# Designing a minibinder for a Verrucomicrobiae 3D domain-containing protein

The target is a 3D domain-containing protein from Verrucomicrobiae.

Target sequence: MACRPLLTALLAAASSACFCSCSSTTSLADAKVHKTGSGRSQIDNAKYYKVRTTAYSHVEADSLKYGRASAEGGNLQYGMFRSAASDWSVFPLGTVFKIEGLPYTYRIDDYGSALVGTKTIDLYKPDMAGISEWGARNVRIKVIKWGSYGDSLAILGDRVSYPHVRTMVESIRRNLRG

Starting binder sequence: DLMEKAEELANLVRELLEREGLTLDYKVFQRPDGSFEIFIFDTDTGDLELYIEVPADALDRNIEIMKEALQ

Backbone model:
């Protein structure tokens, strides 16, 4: 389970935004850059995870009061980048992954009380037909970039009056203690 | 605003990388600490080509760096 910040941070600090050839290079200031396919990057983790998935929509009764807003605060996405929900102690806010066999990129930007305590990822769909078509199924995912417990706590810290949020915060803090 | 600057930076990076013959698009997210994540991906395959983390206070400088690189 799943976040490995110390080793990841050490390796990432060596990255630069270069388009290197023997003749030219461009470097960004104060940025961290990761290239895929050419080096050993923590965002290109070859390991696949078997994950239970379900689907949800902003049109369900539990979501109506929020409209298309995610728990992160932006709008739920359904393009080549798609929103997903999780227990943030398992898949932290900002986790980016691909589902084997699908061309879409998913990003964790949401949570729900039913997901807390589970390893289920809930995939956003804009309507009930998409939910019915997906159903519940196990998939293999490739994590492109692990999210952040720090970012997760920054969002959750103002919401601890809700029991499921307190549970996630406690789980995150337990995971950080080792 | 800061998001517009981050998207400008993302677009300039995309433009420079496209000189290598790729067809690319970008997606930008702002983190809770105010910094930005930029994803540059291949429009034909959806594969991620580049991932960038950049502080908000470095956006202007990086925009200028990229504009000079594109000259």
């Amino acid at each position: 389970m799943a976040c490995r910040p110390l080793l990841t941070a050490l390796l990432a600090a060596a990255s630069s935004a270069c388009f290197c050839s023997c003749s030219s290079t461009t470097s960004l200031a104060d940025a961290k850059v990761h290239k895929t396919g050419s080096g050993r990057s923590q965002i290109d983790n070859a390991k696949y995870y078997k994950v239970r998935t379900t689907a949800y929509s902003h049109v369900e009764a539990d979501s109506l009061k929020y409209g298309r807003a995610s728990a992160e605060g932006g709008n739920l996405q359904y393009g080549m980048f798609r929103s997903a929900a999780s227990d943030w102690s398992v898949f932290p806010l900002g986790t980016v992954f691909k589902i084997e066999g699908l061309p879409y990129t998913y990003r964790i930007d949401d949570y729900g009380s039913a997901l807390v305590g589970t390893k289920t990822i809930d995939l956003y769909k804009p309507d009930m037909a998409g939910i019915s078509e997906w159903g519940a199924r196990n998939v293999r995912i490739k994590v492109i970039k692990w999210g952040s417990y720090g970012d997760s706590l920054a969002i959750l810290g103002d919401r601890v009056s809700y029991p499921h949020v307190r549970t996630m915060v406690e789980s995150i803090r337990r995971n950080l203690r080792g | 605003d800061l998001m517009e600057k981050a998207e400008e930076l993302a677009n300039l990076v995309r433009e420079l990388l496209e000189r290598e013959g790729l067809t690319l698009d970008y997606k930008v997210f702002q983190r809770p600490d105010g910094s930005f994540e930029i994803f540059i991906f291949d429009t034909d395959t959806g594969d991620l080509e580049l991932y960038i983390e950049v502080p908000a206070d470095a956006l202007d400088r990086n925009i200028e760096i990229m504009k000079e690189a594109l000259q």

All structures and outcomes here are predicted by computation rather than measured in an experiment.

## The binder's third strand and first helix

Step 1 changes the binder's isoleucine 52 to methionine, and the prediction is essentially level with the baseline, the best design so far. Either side chain packs from the third strand against the target's Leu28 and Val33. Elsewhere, binder Ile65 gains contact with target Leu28, while binder Val54 loses target Ala31. This greasy patch seems to accept a branched or a flexible hydrophobic residue. Ile52 stays.

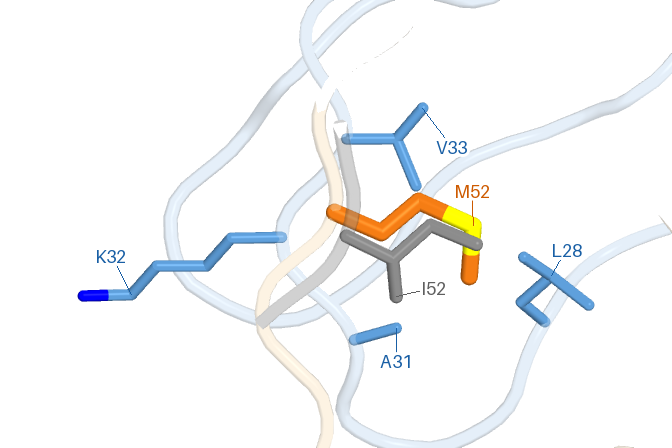
Isoleucine 52 to methionine near target Leu28 and Val33, with the old side chain gray, the new one orange and the target's residues blue. Each close-up shows one of several predicted models, with close polar atoms joined by dashes; the text follows the consensus of the predictions, so the two can differ.

Step 2, leucine 16 to tyrosine in the binder's first helix, ranks about the same as the baseline. Leucine packs against the target's Phe19, whereas tyrosine only grazes Ser24 and Thr26. Giving up that packing has no evident cost, which suggests it contributes little. The substitution is not kept.

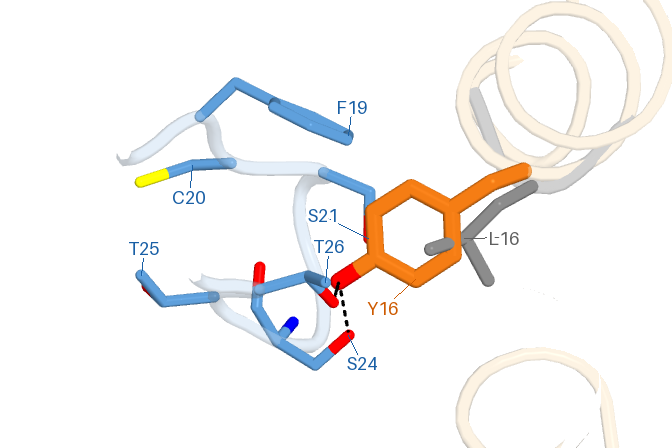
Leucine 16 to tyrosine, shown with target Phe19, Ser24 and Thr26.

## The binder's sheet at target Phe81

Step 3 takes the binder's phenylalanine 29 to tyrosine and comes out ahead in the prediction. Both rings, on the first strand, lie against the target's Phe81 and Arg107. Nearby, binder Phe39 now reaches target Arg107, and the backbone of binder Gly46 hydrogen-bonds to target Thr105, while binder Ala69 loses target Thr26.

Tyrosine preserves the aromatic surface and adds a polar tip, which may suit a site shared by a ring and a charged side chain. The hydroxyl makes no identified hydrogen bond to the target, however, so the gain could also come from the neighboring adjustments. Tyr29 joins the baseline.

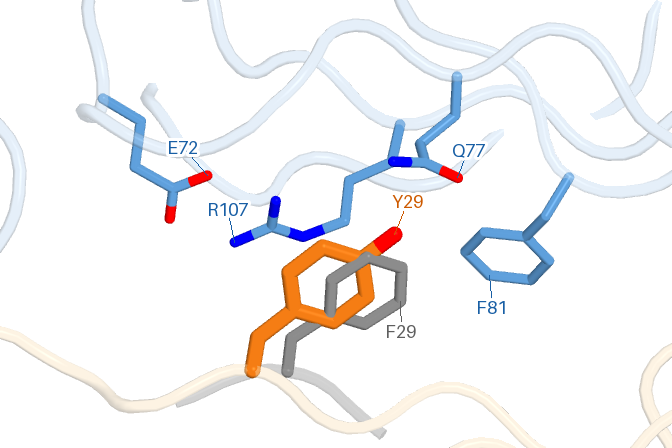
Phenylalanine 29 to tyrosine, shown with target Glu72, Gln77, Phe81 and Arg107.

In step 4, the binder's phenylalanine 41 to tyrosine is computed to be neutral. Either ring packs from the second strand against the target's Met80 and Phe81. The hydroxyl finds no target partner, so the ring probably does the work. Phe41 remains.

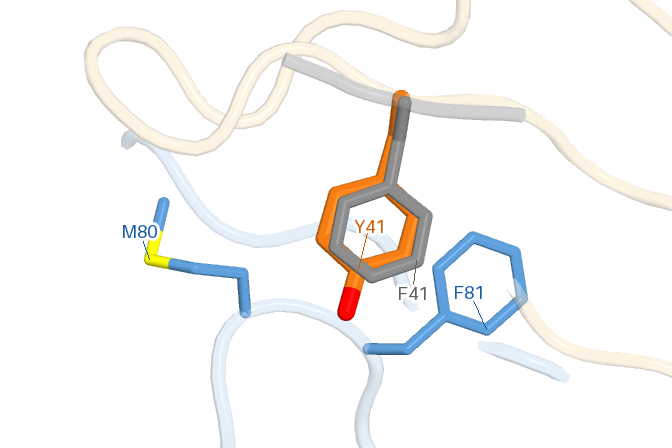
Phenylalanine 41 to tyrosine beside target Met80 and Phe81.

## The first helix and the paired strand

Step 5, leucine 16 to methionine in the binder, leaves predicted binding about where it was. In the model used for this comparison, Leu16 has no consistent target contact. Methionine reaches the target's Phe19 and Ser21, and binder Leu50 also picks up Phe19. Since neither losing nor gaining packing here moves the ranking, position 16 appears peripheral. Leucine is retained.

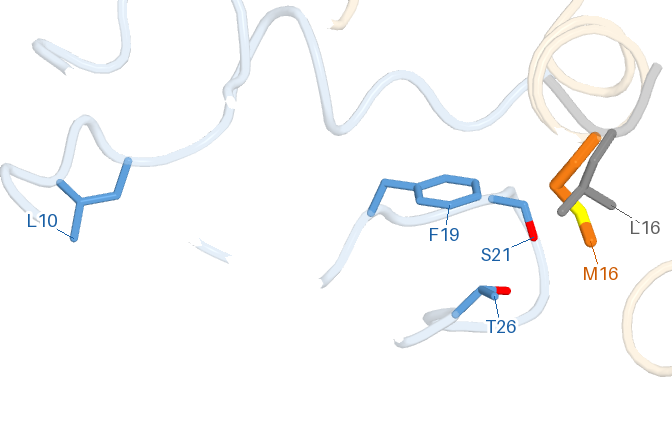
Leucine 16 to methionine, shown with target Leu10, Phe19, Ser21 and Thr26.

Step 6 converts the binder's glutamate 49 to valine, which ranks worse. This third-strand residue pairs its backbone with that of the target's Thr36. Valine preserves the pairing and even adds backbone hydrogen bonding to Thr36, so the contacts do not explain the setback. Glu49 stays.

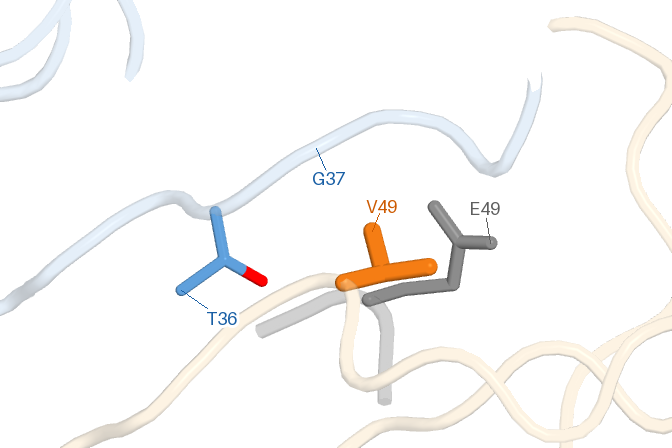
Glutamate 49 to valine next to target Thr36 and Gly37.

For step 7, glutamate 20 to aspartate in the binder's first helix, the predicted result is a tie. Glutamate rests against the target's Thr8. The shorter aspartate instead touches Ser21 and Cys22 and hydrogen-bonds to the Cys22 backbone. The arrangements seem interchangeable, and the baseline keeps Glu20.

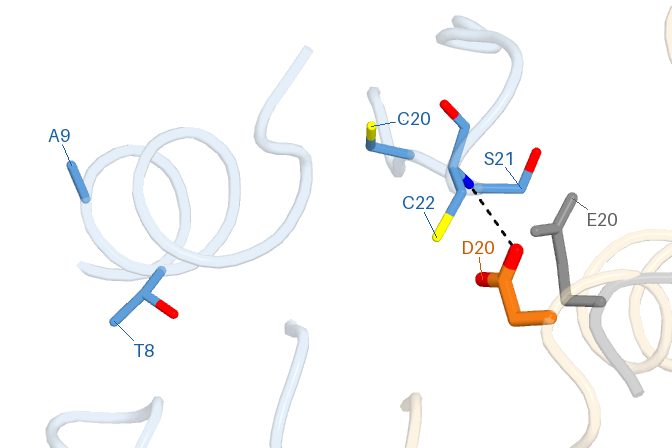
Glutamate 20 to aspartate, shown with target Thr8, Ser21 and Cys22.

## The binder's second strand

Step 8 changes the binder's phenylalanine 39 to tyrosine and is predicted to boost binding. Phenylalanine packs against the target's Phe81, Val96 and Arg107. Tyrosine keeps all of this, extends to Lys145 and forms a hydrogen bond with Arg107. The likely advantage is that the ring still covers the hydrophobic surface while the hydroxyl engages its polar rim. Tyr39 is carried forward with Tyr29.

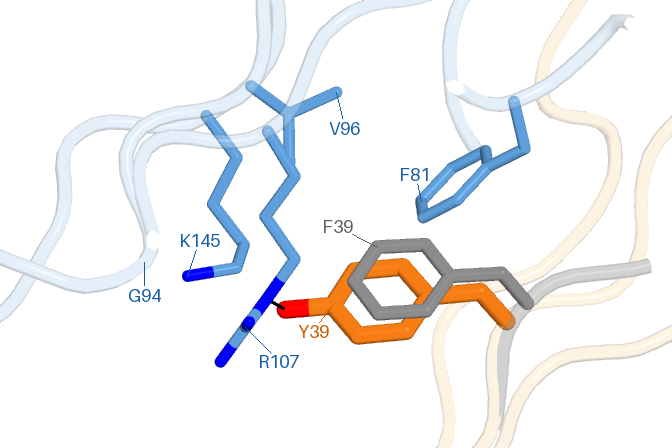
Phenylalanine 39 to tyrosine among target Phe81, Val96, Arg107 and Lys145.

Step 9 repeats the binder's phenylalanine 41 to tyrosine, now alongside Tyr39, and the ranking again holds steady. Packing against the target's Met80 and Phe81 is the same with either ring. The value of an added hydroxyl appears to depend on its immediate surroundings, even along a single strand. Phe41 is retained.

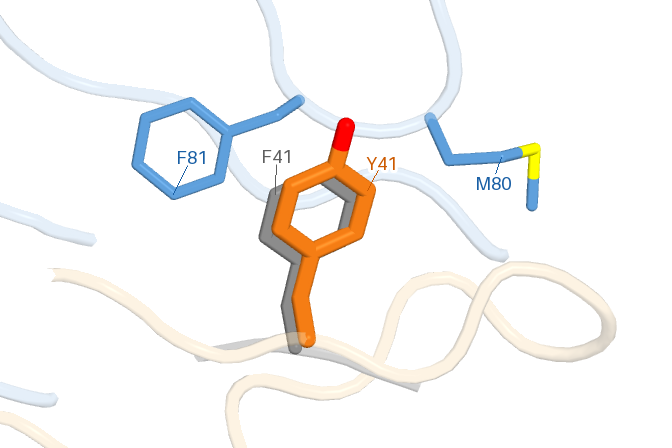
Phenylalanine 41 to tyrosine in the Tyr39 design, shown with target Met80 and Phe81.

## The second helix and the charged contacts

Step 10, asparagine 62 to phenylalanine in the binder's second helix, comes out even in the prediction. Asparagine packs against the target's Leu28 and Ala29 and hydrogen-bonds to the Ala29 backbone. Phenylalanine cannot make that bond and lies against Leu28 and Ala31 instead.

Binder Ile65 gains target Leu28, while binder Glu20, Ile52 and Glu53 lose packing with target Pro5, Leu28 and Lys32, respectively. New hydrophobic contact may simply offset these losses. Asn62 stays.

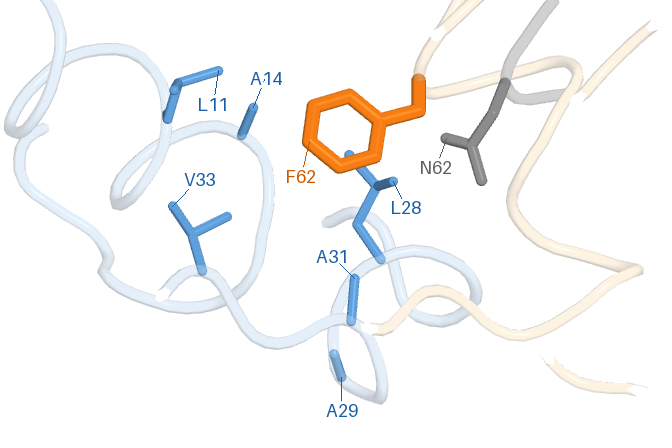
Asparagine 62 to phenylalanine near target Leu28, Ala29 and Ala31.

Step 11 turns the binder's glutamate 37 to valine, a substitution computed to be unfavorable. From the second strand, glutamate forms salt bridges with the target's Arg107 and Lys145, although it also sits near the like-charged Glu72. Short, uncharged valine makes no lasting target contact. The attraction to the basic residues apparently outweighs any repulsion from Glu72, and Glu37 is kept.

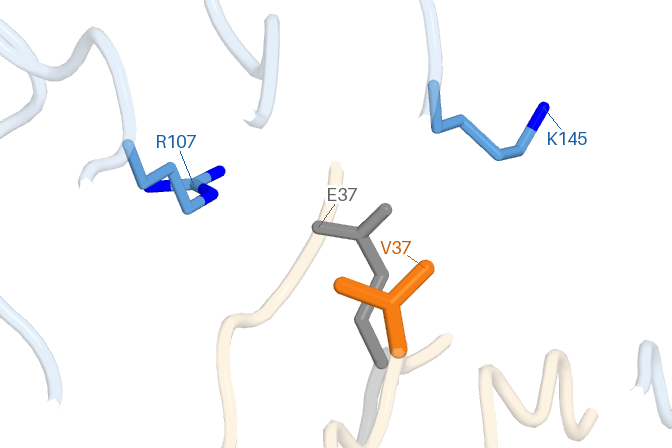
Glutamate 37 to valine, shown with target Arg107 and Lys145.

In step 12, the binder's arginine 61 to methionine makes little difference to predicted binding. Both side chains reach from the second helix to the target's Ala29, but only arginine forms a salt bridge with Asp30. Salt bridges need not be equally valuable: this one may be weakened by exposure to water or by the mobility of the target's loop. Arg61 remains.

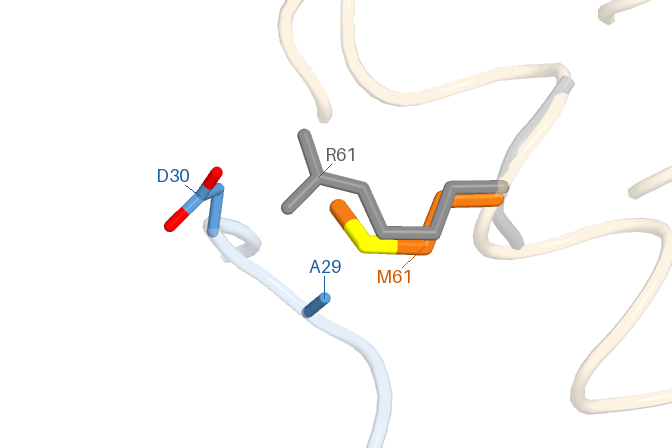
Arginine 61 to methionine beside target Ala29 and Asp30.

## Side chains along the third strand

Step 13, glutamate 53 to tyrosine in the binder, falls behind in the prediction. Both residues pair with the backbone of the target's Lys32 and pack against that residue, but tyrosine loses glutamate's hydrogen bond to His34. That loss, perhaps together with removing a negative charge beside a lysine, is a plausible cause. The baseline keeps Glu53.

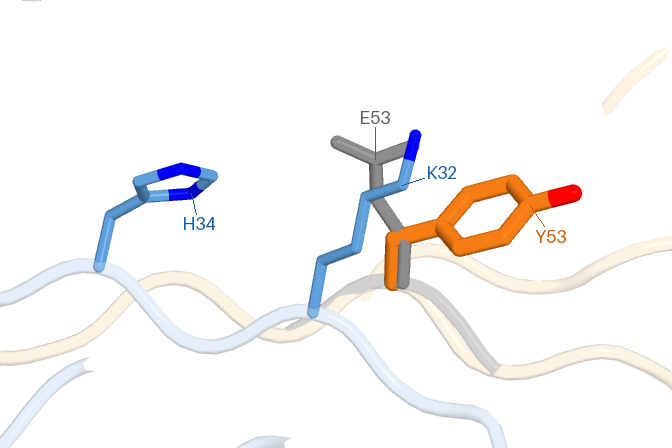
Glutamate 53 to tyrosine next to target Lys32 and His34.

Step 14 swaps the binder's leucine 50 to isoleucine, with no appreciable change in rank. Leucine packs against the target's Leu7, Leu10, Val33 and Lys35. Isoleucine, which branches closer to the backbone, holds on to Leu7 and trades the others for Phe19. The exact fit seems unimportant, and Leu50 stays.

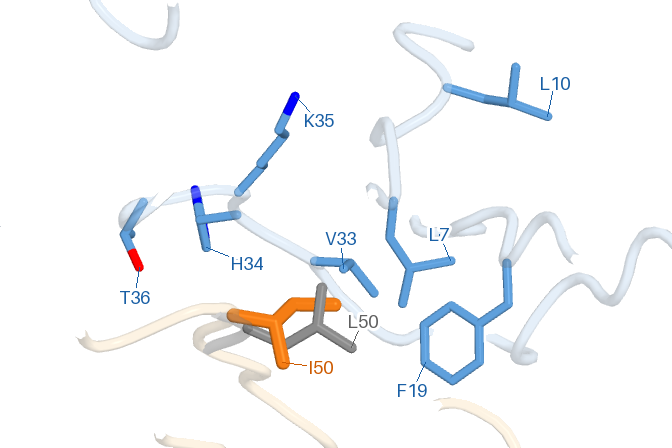
Leucine 50 to isoleucine among target Leu7, Leu10, Phe19, Val33 and Lys35.

Step 15, the binder's leucine 50 to phenylalanine, is predicted to bind about as well as the baseline. The ring retains the target's Leu7 and Lys35 but loses Leu10 and Val33, while binder Met66 gains target Thr26. The site appears to tolerate varied hydrophobic shapes without rewarding extra bulk. The substitution is not adopted.

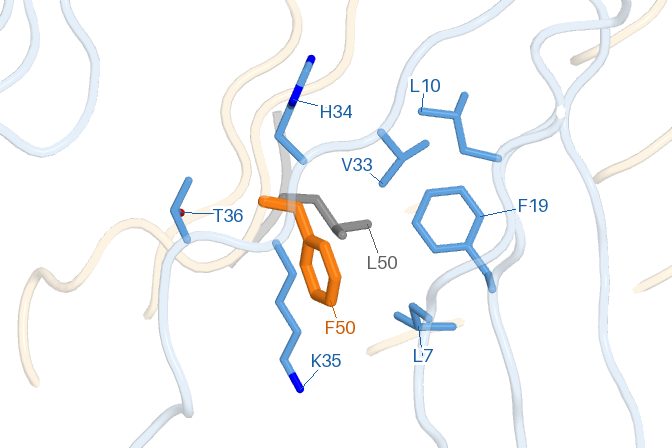
Leucine 50 to phenylalanine among target Leu7, Leu10, Val33 and Lys35.

## The whole interface

The best design carries phenylalanine 29 to tyrosine and phenylalanine 39 to tyrosine. It ranks far better than the starting binder, and its interface is predicted with confidence.

Final binder sequence: DLMEKAEELANLVRELLEREGLTLDYKVYQRPDGSFEIYIFDTDTGDLELYIEVPADALDRNIEIMKEALQ

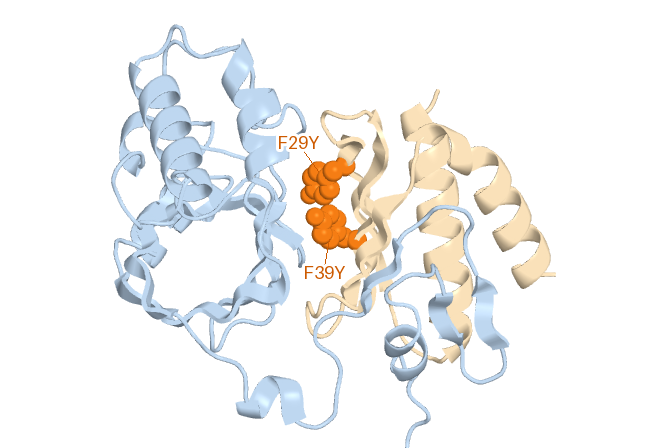
The final complex, with the target pale blue, the binder pale orange and the side chains that differ from the start as orange spheres.

The predictions favor an aromatic face over the target's Phe81, with polar groups toward its Arg107 and Lys145. That means tyrosine at binder positions 29 and 39, either phenylalanine or tyrosine at 41, and glutamate at 37 to meet the positive charges.

The binder's third strand pairs with the target's backbone at Lys32 and His34 and extends toward Thr36. Along it, the predictions favor keeping Glu53, which hydrogen-bonds to target His34, and Glu49, for reasons that remain unclear. Binder positions 50 and 52 accept each hydrophobic residue tried, and helix positions 16, 20, 61 and 62 tolerate the tested alternatives without gain. The substitutions to avoid, according to the predictions, are those that trade an interface glutamate for an uncharged, more hydrophobic residue: valine at 37 or 49, and tyrosine at 53.